# Reading an Interface Built Around a Phenylalanine

The landmark of this site is a phenylalanine on a strand of the target, a flat, greasy surface that several binder side chains share. Around it lie a glutamate on the same strand, a lysine in a nearby loop, and a second region where a helix end, a loop and a short strand offer mostly backbone and polar groups. The target is a head fiber protein from Alistipes, and the binder is a minibinder of 88 residues. Every structure here is a model and every change in binding is computed; nothing was measured.

Target sequence: MSWQNKFYDAPEPDKVVFEVVFSEKEGGGTVDVTELDGDLPAGSVVGLATGNIYKPIKGATLVKAIGAEDTNIEIAKGSGFKQGEFIAFGGKAVAITAINSSDASKDVLTTAAFGTTVAIGAKGYQAKSAKASGAEAIYTPAYLTGNKLEGGTVNNFVRLVNGASVRAVTTNIAPEILANLKSINLV

Starting design: DYVLRRVRRIARRILRGYPVEVVPGNKPDVYFVDAFLPLDAARREKRRVRRLMMRVAREISREFPDYQILAGKREAGGYSLMIQKLAQ

Backbone model:
């Protein structure tokens, strides 16, 4: 009888993000970050965009509660959202019509009135389109990146993690996204 | 939670003498068994804990054959099992 159960020992894991890595895609994958102005941190969510190319699914952390009549959404820096994209909280997604990045601590997104309330600290995600409820992510969530990626290019042989315990304080994963990542646990 | 209680009982019995934590995941039917060792623990101690953890996995797999078990090394030291129900 051959042994088939052994402890996965990830090569050079990002210790800030990952507490345990249980499994990765063999051979990694190609991640296109040509549309990003900055680097993509380790533990970022990616999904299959076209062919065998993965792209990021942007995440956000709310730094001010959203009121139902609010047309400005305030999120932590570093999310990478752009005008014309869609941001979702709790499955409701709205189009971003403008972005003000002048504040060093936050980005302020201009949208239509959100229509519901959202508590400070809620995690948002990049949606495919505007929607009142059940908004789909721009891609089906599939992996977390195992390493930091250089922005503005296509990265090959990226570590793609599908089984892990990740540190919640270092990651920006919305509950709706986490629901599609069956073997990812926040600790 | 019946599965959590059974997993915890099996883990604590087999890993007696080691710090062990058994917790549910953030999804239904996902559980973790963590055994803690210092990063600089002796090689024989690491081997012993790995062997005991594999015995835990075997017993859980026998009692809950519809669950998948993945095993990984903890970055802070020790070992972890992720126990999750297979999709139907």
């Amino acid at each position: 009888m051959s042994w088939q159960n052994k402890f996965y020992d990830a090569p050079e894991p990002d210790k800030v993000v990952f507490e345990v890595v249980f499994s990765e895609k063999e051979g990694g994958g190609t991640v296109d970050v040509t549309e990003l102005d900055g680097d993509l941190p380790a533990g970022s969510v990616v999904g299959l965009a076209t062919g065998n190319i993965y792209k990021p699914i942007k995440g956000a952390t709310l730094v001010k509660a959203i009121g139902a009549e609010d047309t400005n959404i305030e999120i932590a820096k570093g999310s990478g959202f752009k005008q014309g994209e869609f941001i979702a909280f709790g499955g409701k997604a709205v189009a971003i019509t403008a972005i003000n990045s002048s504040d060093a601590s936050k980005d302020v997104l201009t949208t239509a009135a959100f229509g519901t309330t959202v508590a400070i600290g809620a995690k948002g995600y990049q949606a495919k389109s505007a929607k009142a409820s059940g908004a789909e992510a721009i891609y089906t969530p599939a992996y977390l990146t195992g390493n930091k990626l250089e922005g503005g290019t296509v990265n090959n042989f990226v570590r793609l993690v599908n089984g892990a315990s990740v540190r919640a304080v270092t990651t920006n994963i919305a509950p709706e996204i986490l629901a599609n990542l069956k073997s990812i646990n926040l600790v | 939670d019946y599965v959590l209680r059974r997993v915890r009982r099996i883990a604590r019995r087999i890993l007696r003498g080691y710090p062990v934590e058994v917790v549910p995941g953030n999804k239904p039917d996902v559980y973790f068994v963590d055994a803690f060792l210092p990063l600089d623990a002796a090689r024989r101690e690491k081997r012993r804990v790995r062997r005991l953890m594999m015995r835990v996995a075997r017993e859980i797999s026998r009692e809950f054959p519809d669950y998948q078990i993945l095993a990984g090394k903890r970055e802070a030291g020790g070992y972890s099992l992720m126990i999750q129900k297979l999709a139907q």

The phenylalanine is target Phe22. In the starting design, binder Phe32, Leu70, Ser80 and Met82 all pack against it. Binder Arg74 forms a salt bridge with target Glu19, and binder Asn26 and Lys27 reach the second region, target residues 178 to 185. Each candidate below is made from the template, the best design so far, and compared with it.

## 1. Leu70 to Arg with Gly72 to Tyr

Both replacements sit on the binder's third strand. Leu70 packs on target Phe22. Gly72 only grazes the target, near Phe7, Tyr8, Val20, Val21 and Phe22.

Leu70 to Arg with Gly72 to Tyr is predicted to be strongly unfavorable for binding, and the template stays. The model offers no reliable placement for either new side chain, so there are no new contacts to read. A likely factor is charge: arginine puts a positive group where a greasy one met an aromatic ring. The tyrosine's share cannot be separated.

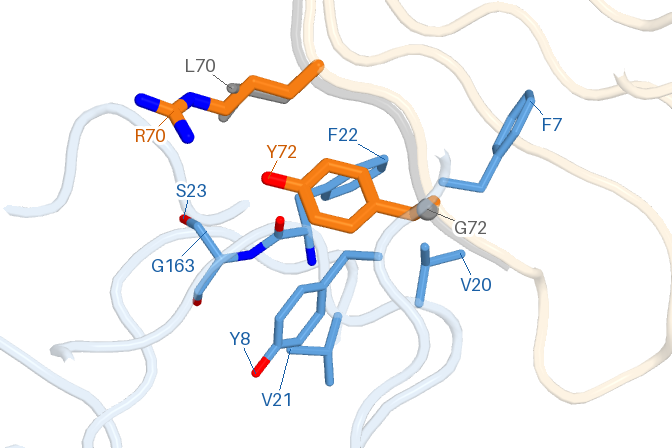
Leu70 to Arg and Gly72 to Tyr, laid onto the earlier design's pose, with the old side chains gray, the new ones orange and target residues including Phe7, Val20 and Phe22 blue. These views use one predicted model apiece and draw its polar contacts as dashes; the text counts only contacts that most of the models share.

## 2. Gly72 to Val with Met82 to Val

Gly72 returns, now paired with Met82 on the fourth strand. Met82 packs on target Phe22 and Ser183, bridging the two halves of the site.

Gly72 to Val with Met82 to Val: a much worse binder, by prediction. The template is unchanged. Again the pose is too uncertain to supply contacts. Valine is bulkier than glycine and shorter than methionine, so either change of size could be to blame.

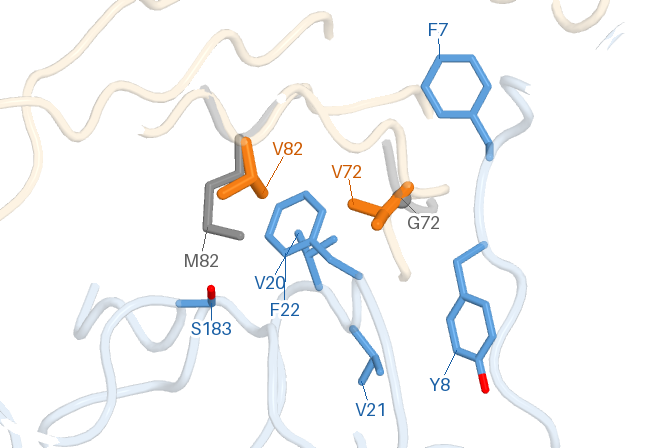
Gly72 to Val and Met82 to Val, laid onto the earlier design's pose, near target Phe22 and Ser183.

## 3. Gly72 to Ile with Lys73 to Arg

Lys73, next to Gly72 on the third strand, pairs backbone to backbone with target Tyr8. Its replacement keeps the positive charge, while isoleucine brings a branched, greasy side chain to position 72.

For the Gly72 to Ile, Lys73 to Arg variant, we'd expect binding to be far weaker than the template's, so the template stays. No dependable pose emerges. Since arginine preserves the charge of lysine, the added bulk at position 72 is the likelier suspect, though the pair was not split.

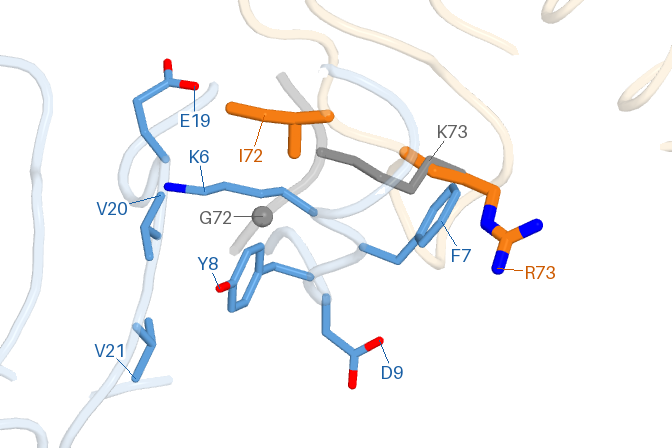
Gly72 to Ile and Lys73 to Arg beside target residues including Phe7, Tyr8 and Val20.

## 4. Lys27 to Arg

Lys27 lies in a binder loop. Its side chain hydrogen-bonds to the backbone of target Leu178, Leu181 and Ile184, and it also packs on target Ala179 and Lys182.

The binder bearing Lys27 to Arg is predicted to engage the target about as tightly as the template does; the template is kept. Arginine now hydrogen-bonds to the backbone of target Lys182 and packs on that residue. The contacts are fewer, but the positive charge and the ability to hydrogen-bond survive, which may be why little changes.

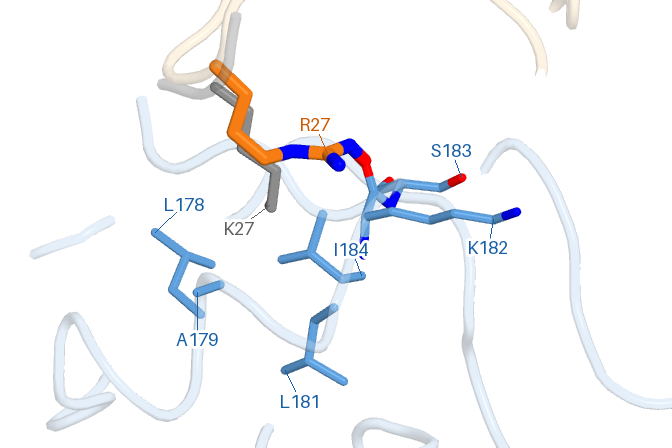
Lys27 to Arg near target Leu178, Leu181, Lys182 and Ile184.

## 5. Glu75 to Leu with Gln84 to Ala

Glu75, in a loop, packs on target Pro13, Lys15 and Glu19 and pairs with Glu19 through the backbone. Gln84, on the fourth strand, hydrogen-bonds to target Ser183.

The Glu75 to Leu, Gln84 to Ala substitution is predicted to be roughly neutral with respect to affinity for the target, and the template stays. Leu75 keeps the backbone pairing and all three packing contacts, and adds target Phe18. Ala84 has no steady contact. Leucine's size probably lets it hold the packing without the charge, but a gain at one position could be hiding a loss at the other.

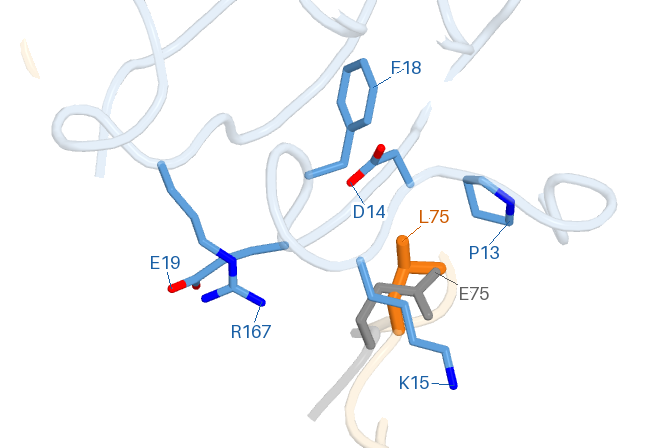
Glu75 to Leu near target Pro13, Lys15, Phe18 and Glu19.

## 6. Met82 to Ser

Here Met82 changes alone. It packs on target Phe22 and Ser183, and serine is both smaller and more polar.

Met82 to Ser is predicted to be unfavorable for binding, so the template stands. Ser82 still meets Phe22 but loses Ser183, and binder Lys27 no longer packs on target Lys182. The likely reason is that serine offers too little greasy surface to replace methionine.

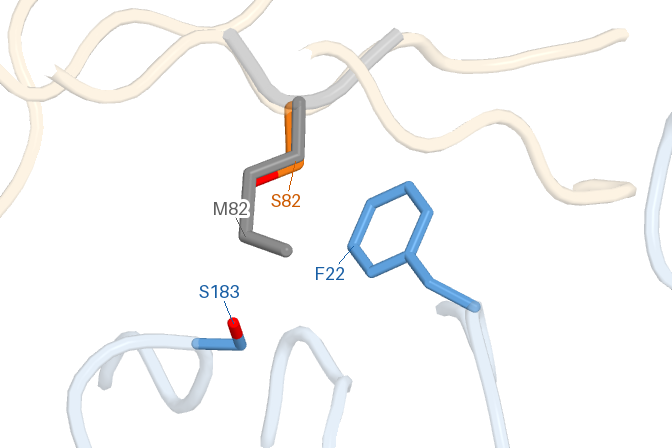
Met82 to Ser beside target Phe22 and Ser183.

## 7. Arg50 to Lys with Met82 to Gly

Arg50, on the binder's second helix, packs on target Phe7. Met82 is replaced once more, this time by a residue with no side chain to offer.

Arg50 to Lys with Met82 to Gly: a far worse binder, according to the prediction. The template carries on. The model gives no trustworthy pose. Removing the methionine side chain plausibly costs packing at Phe22, but the replacement at Arg50 may contribute too.

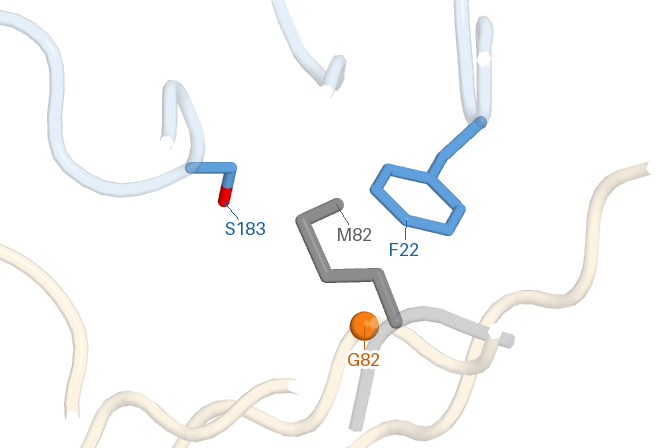
Met82 to Gly beside target Phe22 and Ser183.

## 8. Gly25 to Met

Gly25 sits in the loop just before Asn26 and comes only marginally near target Asn185. Methionine adds a long, greasy side chain.

For the Gly25 to Met variant, we'd expect binding to be weaker than the template's, and the template remains. Met25 does pack on Asn185, so a contact is gained while the prediction worsens. The listed contacts don't explain this; a greasy side chain against a polar asparagine is at least a weak match.

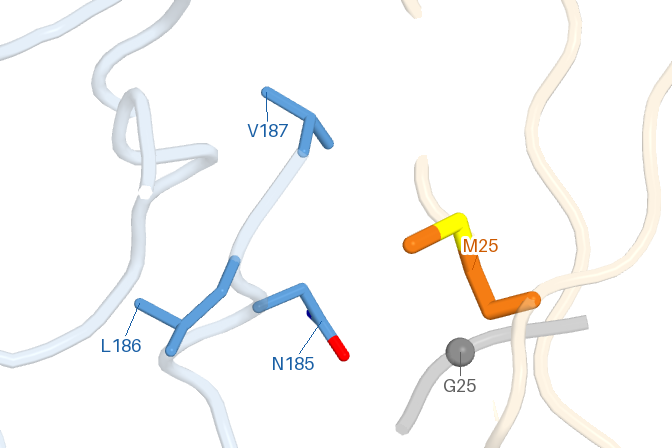
Gly25 to Met near target Asn185, Leu186 and Val187.

## 9. Asn26 to Pro with Gly72 to Gln

Asn26 packs on target Leu178, and its backbone hydrogen-bonds to target Asn185. Gly72 still only skims the target.

The binder bearing Asn26 to Pro and Gly72 to Gln is predicted to engage the target less tightly than the template does, so the template holds. Pro26 packs on target Leu178, Lys182 and Ile184, and Gln72 on Val20 and Phe22, yet the hydrogen bond to Asn185 is gone. Elsewhere, binder Arg50 and Ala71 lose their packing on Phe7. Proline's poorer capacity for hydrogen bonding is a possible cause, not an isolated one.

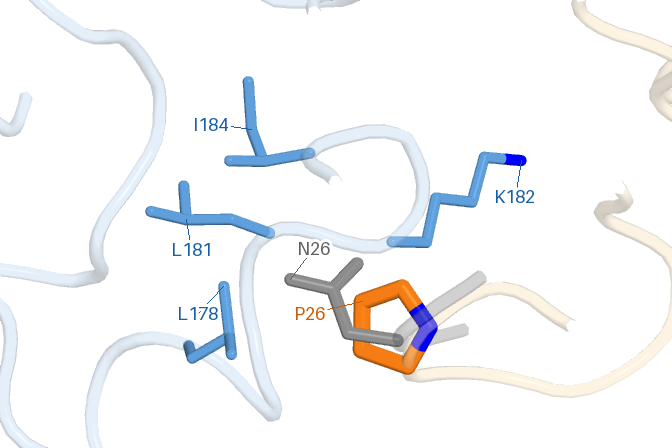
Asn26 to Pro, with the old binder laid onto the new pose, near target Leu178, Lys182 and Ile184.

## 10. Phe32 to Asp with Gln84 to Leu

Phe32, on the second strand, packs on target Phe22 and Asn185. Gln84 hydrogen-bonds to target Ser183. One replacement swaps grease for charge, and the other swaps a polar group for grease.

The Phe32 to Asp, Gln84 to Leu substitution is predicted to leave affinity for the target about where it was; the template stays. Asp32 hydrogen-bonds to Asn185 but gives up Phe22, while Leu84 packs on target Lys182 and Ser183. New polar and greasy contacts may offset those lost, though the two effects cannot be told apart.

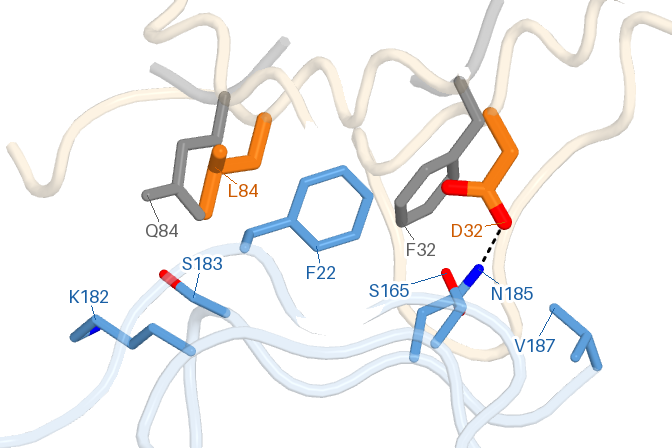
Phe32 to Asp and Gln84 to Leu near target residues including Phe22, Lys182, Ser183 and Asn185.

## 11. Ile69 to Val with Ala71 to Gly

Both positions lie on the third strand. Ile69 has no steady contact with the target. Ala71 packs on target Phe7 and pairs with Tyr8 through the backbone.

Ile69 to Val with Ala71 to Gly is predicted to be favorable for binding, and this design becomes the new template. Val69 still has no steady contact, and Gly71 merely brushes Phe22. The gains are at binder Asn26, whose side chain now hydrogen-bonds to the backbone of target Leu181, and which pairs with Lys182 through the backbone and packs on it. Better polar contact there may outweigh what is lost at Phe7 and Tyr8, but neither replacement can claim the credit alone.

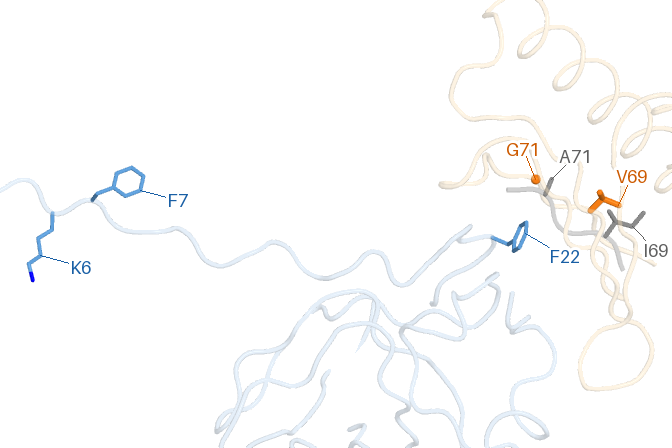
Ile69 to Val and Ala71 to Gly near target Lys6, Phe7 and Phe22.

## 12. Leu70 to Met

Leu70 packs on target Phe22 in the new template as well. Methionine is also greasy, but longer and more flexible.

Leu70 to Met: a worse binder, by prediction, and the template is retained. Met70 packs on Phe22 and adds target Ser23, and the second helix gains contacts with target Trp3, Asn5 and Phe7. Against that, Asn26 loses its backbone pairing with Lys182 and its packing there. The change of side-chain shape may disturb the fit, since greasiness itself is preserved.

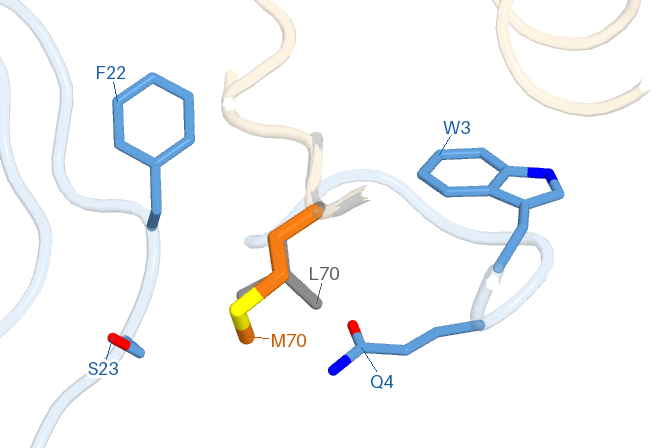
Leu70 to Met, with the old binder laid onto the new pose, near target Phe22 and Ser23.

## 13. Asn26 to Ala with Phe32 to Tyr

Asn26 now does a great deal: its side chain hydrogen-bonds to the backbone of target Leu178, Leu181 and Ile184, and its backbone pairs with Lys182. Phe32 packs on target Phe22, Ser183 and Asn185.

For the Asn26 to Ala, Phe32 to Tyr variant, we'd expect binding to be weaker than the template's, so the template is kept. Ala26 has no steady contact left. Tyr32 keeps Phe22 and Asn185 but drops Ser183. Alanine cannot make asparagine's side-chain hydrogen bonds, which probably matters, though the tyrosine is not cleared.

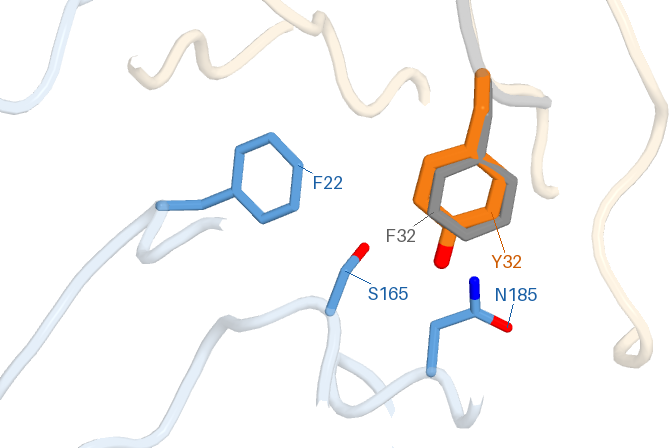
Phe32 to Tyr, with the old binder laid onto the new pose, near target Phe22 and Asn185.

## 14. Asn26 to Asp with Ser80 to Thr

Asn26 has the same network as before. Ser80, on the fourth strand, packs on target Phe22. Aspartate is close to asparagine in size but carries a negative charge; threonine is slightly larger than serine.

The binder bearing Asn26 to Asp and Ser80 to Thr is predicted to engage the target far less tightly than the template does, and the template stays. Asp26 just brushes target Leu186. Thr80 keeps Phe22 and adds Val20, and Lys27 picks up the hydrogen bonds to Leu178, Leu181 and Ile184, evidently without full compensation. The new charge at position 26 is the likelier problem, with the pairing leaving some doubt.

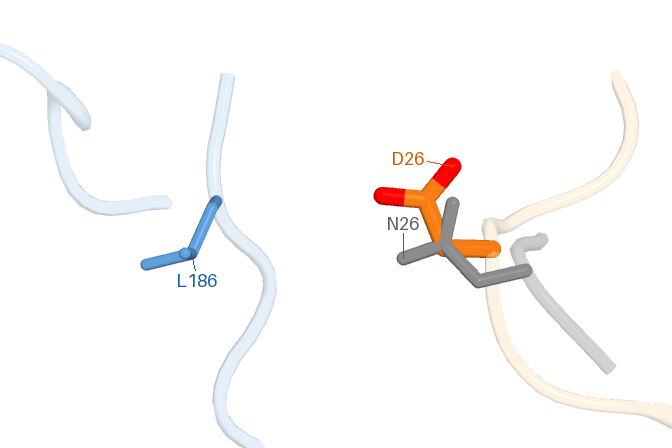
Asn26 to Asp, with the old binder laid onto the new pose, near target Leu186.

## 15. Pro28 to Ala

Pro28 follows Lys27 in the loop and has no steady contact with the target. Alanine is smaller and less rigid.

The Pro28 to Ala substitution is predicted to enhance affinity for the target, and the result becomes the new template. Ala28 touches nothing steadily either; the one listed gain is distant, with binder Glu75 packing on target Lys15. The contacts don't really explain the improvement. Easier adjustment of the loop is possible, but unproven.

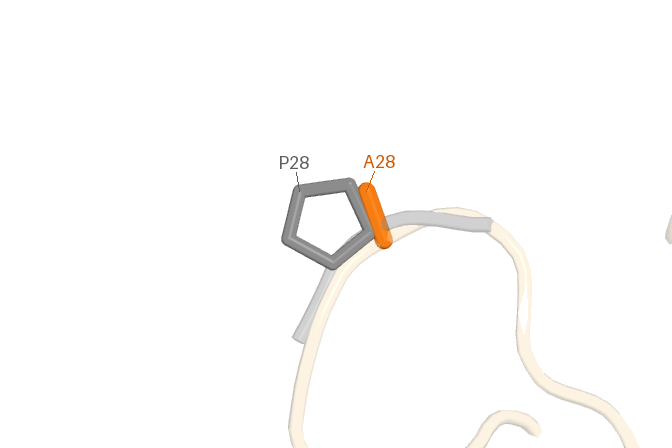
Pro28 to Ala, with no target residue close enough to be drawn.

## 16. Glu75 to Ala

Glu75 packs on target Lys15 and Glu19 and hydrogen-bonds to Glu19 through its backbone. Alanine removes both the charge and most of the side chain.

Glu75 to Ala is predicted to be strongly unfavorable for binding, leaving the template in place. The backbone bonds to Glu19 persist, but packing on Lys15 disappears, and Asn26 loses its hydrogen bond to Leu178 and its contacts with Lys182. Alanine is probably too small to reach Lys15; the larger leucine, tried earlier, kept that contact.

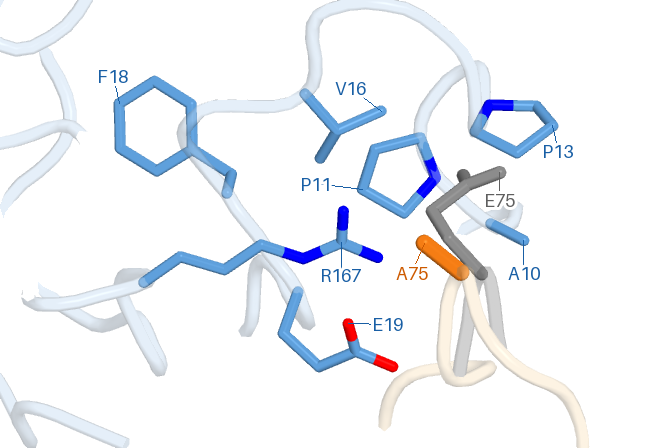
Glu75 to Ala, with the old binder laid onto the new pose, near target residues including Pro13, Phe18 and Glu19.

## 17. Leu70 to Val with Gly72 to Ser

Leu70 packs on target Phe22, and Gly72 grazes Val20 and Phe22. Valine stays greasy but is shorter, and serine is small and polar.

Leu70 to Val with Gly72 to Ser: a far worse binder, as predicted, so the template remains. Val70 still packs on Phe22, and Ser72 gains a hydrogen bond to the backbone of target Tyr8, but Met82 loses Ser183. Valine's smaller greasy surface may contribute; the contacts alone don't account for so large a drop.

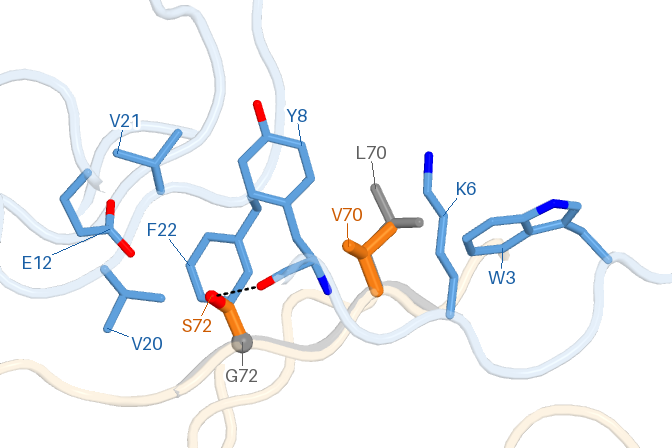
Leu70 to Val and Gly72 to Ser, with the old binder laid onto the new pose, near target residues including Tyr8, Val20 and Phe22.

## The best design and what this target wants

The overall best is the design carrying Ile69 to Val, Ala71 to Gly and Pro28 to Ala, predicted to bind far better than the starting design.

Final design: DYVLRRVRRIARRILRGYPVEVVPGNKADVYFVDAFLPLDAARREKRRVRRLMMRVAREISREFPDYQVLGGKREAGGYSLMIQKLAQ

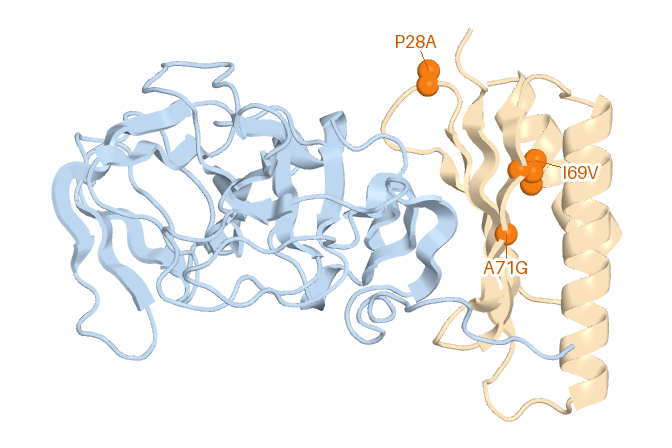
The whole final complex, with the target pale blue, the binder pale orange and the side chains that differ from the start shown as orange spheres.

Around target Phe22, the predictions favor greasy side chains of the right size. Leucine at binder position 70 outranks methionine, and the arginine and valine variants also fall, though each came with a change at Gly72. Methionine at 82 outranks serine alone, and valine and glycine in pairs. Position 32 is less clear: aspartate was tolerated alongside a leucine at 84, so Phe32 looks helpful rather than proven essential.

At the second region, the predictions favor asparagine at 26, whose side chain and backbone both bond to the target. Proline, alanine and aspartate all accompany losses, each with a partner edit. Position 27 seems to want a positive, hydrogen-bonding side chain, and either lysine or arginine serves. Gln84 bonds to Ser183, but its replacements were tolerated in pairs.

Near target Lys15 and Glu19, position 75 needs a side chain with reach: glutamate works, leucine appears acceptable, and alanine does not. Arg74, never varied here, supplies the charge partner for Glu19.

Finally, the predictions advise against filling the glycines. Every replacement at Gly72 sits in a losing candidate, though always in company, and methionine at Gly25 loses alone despite gaining a contact. More contact is not automatically better, and positions that barely meet the target, such as 28, can still shift the prediction.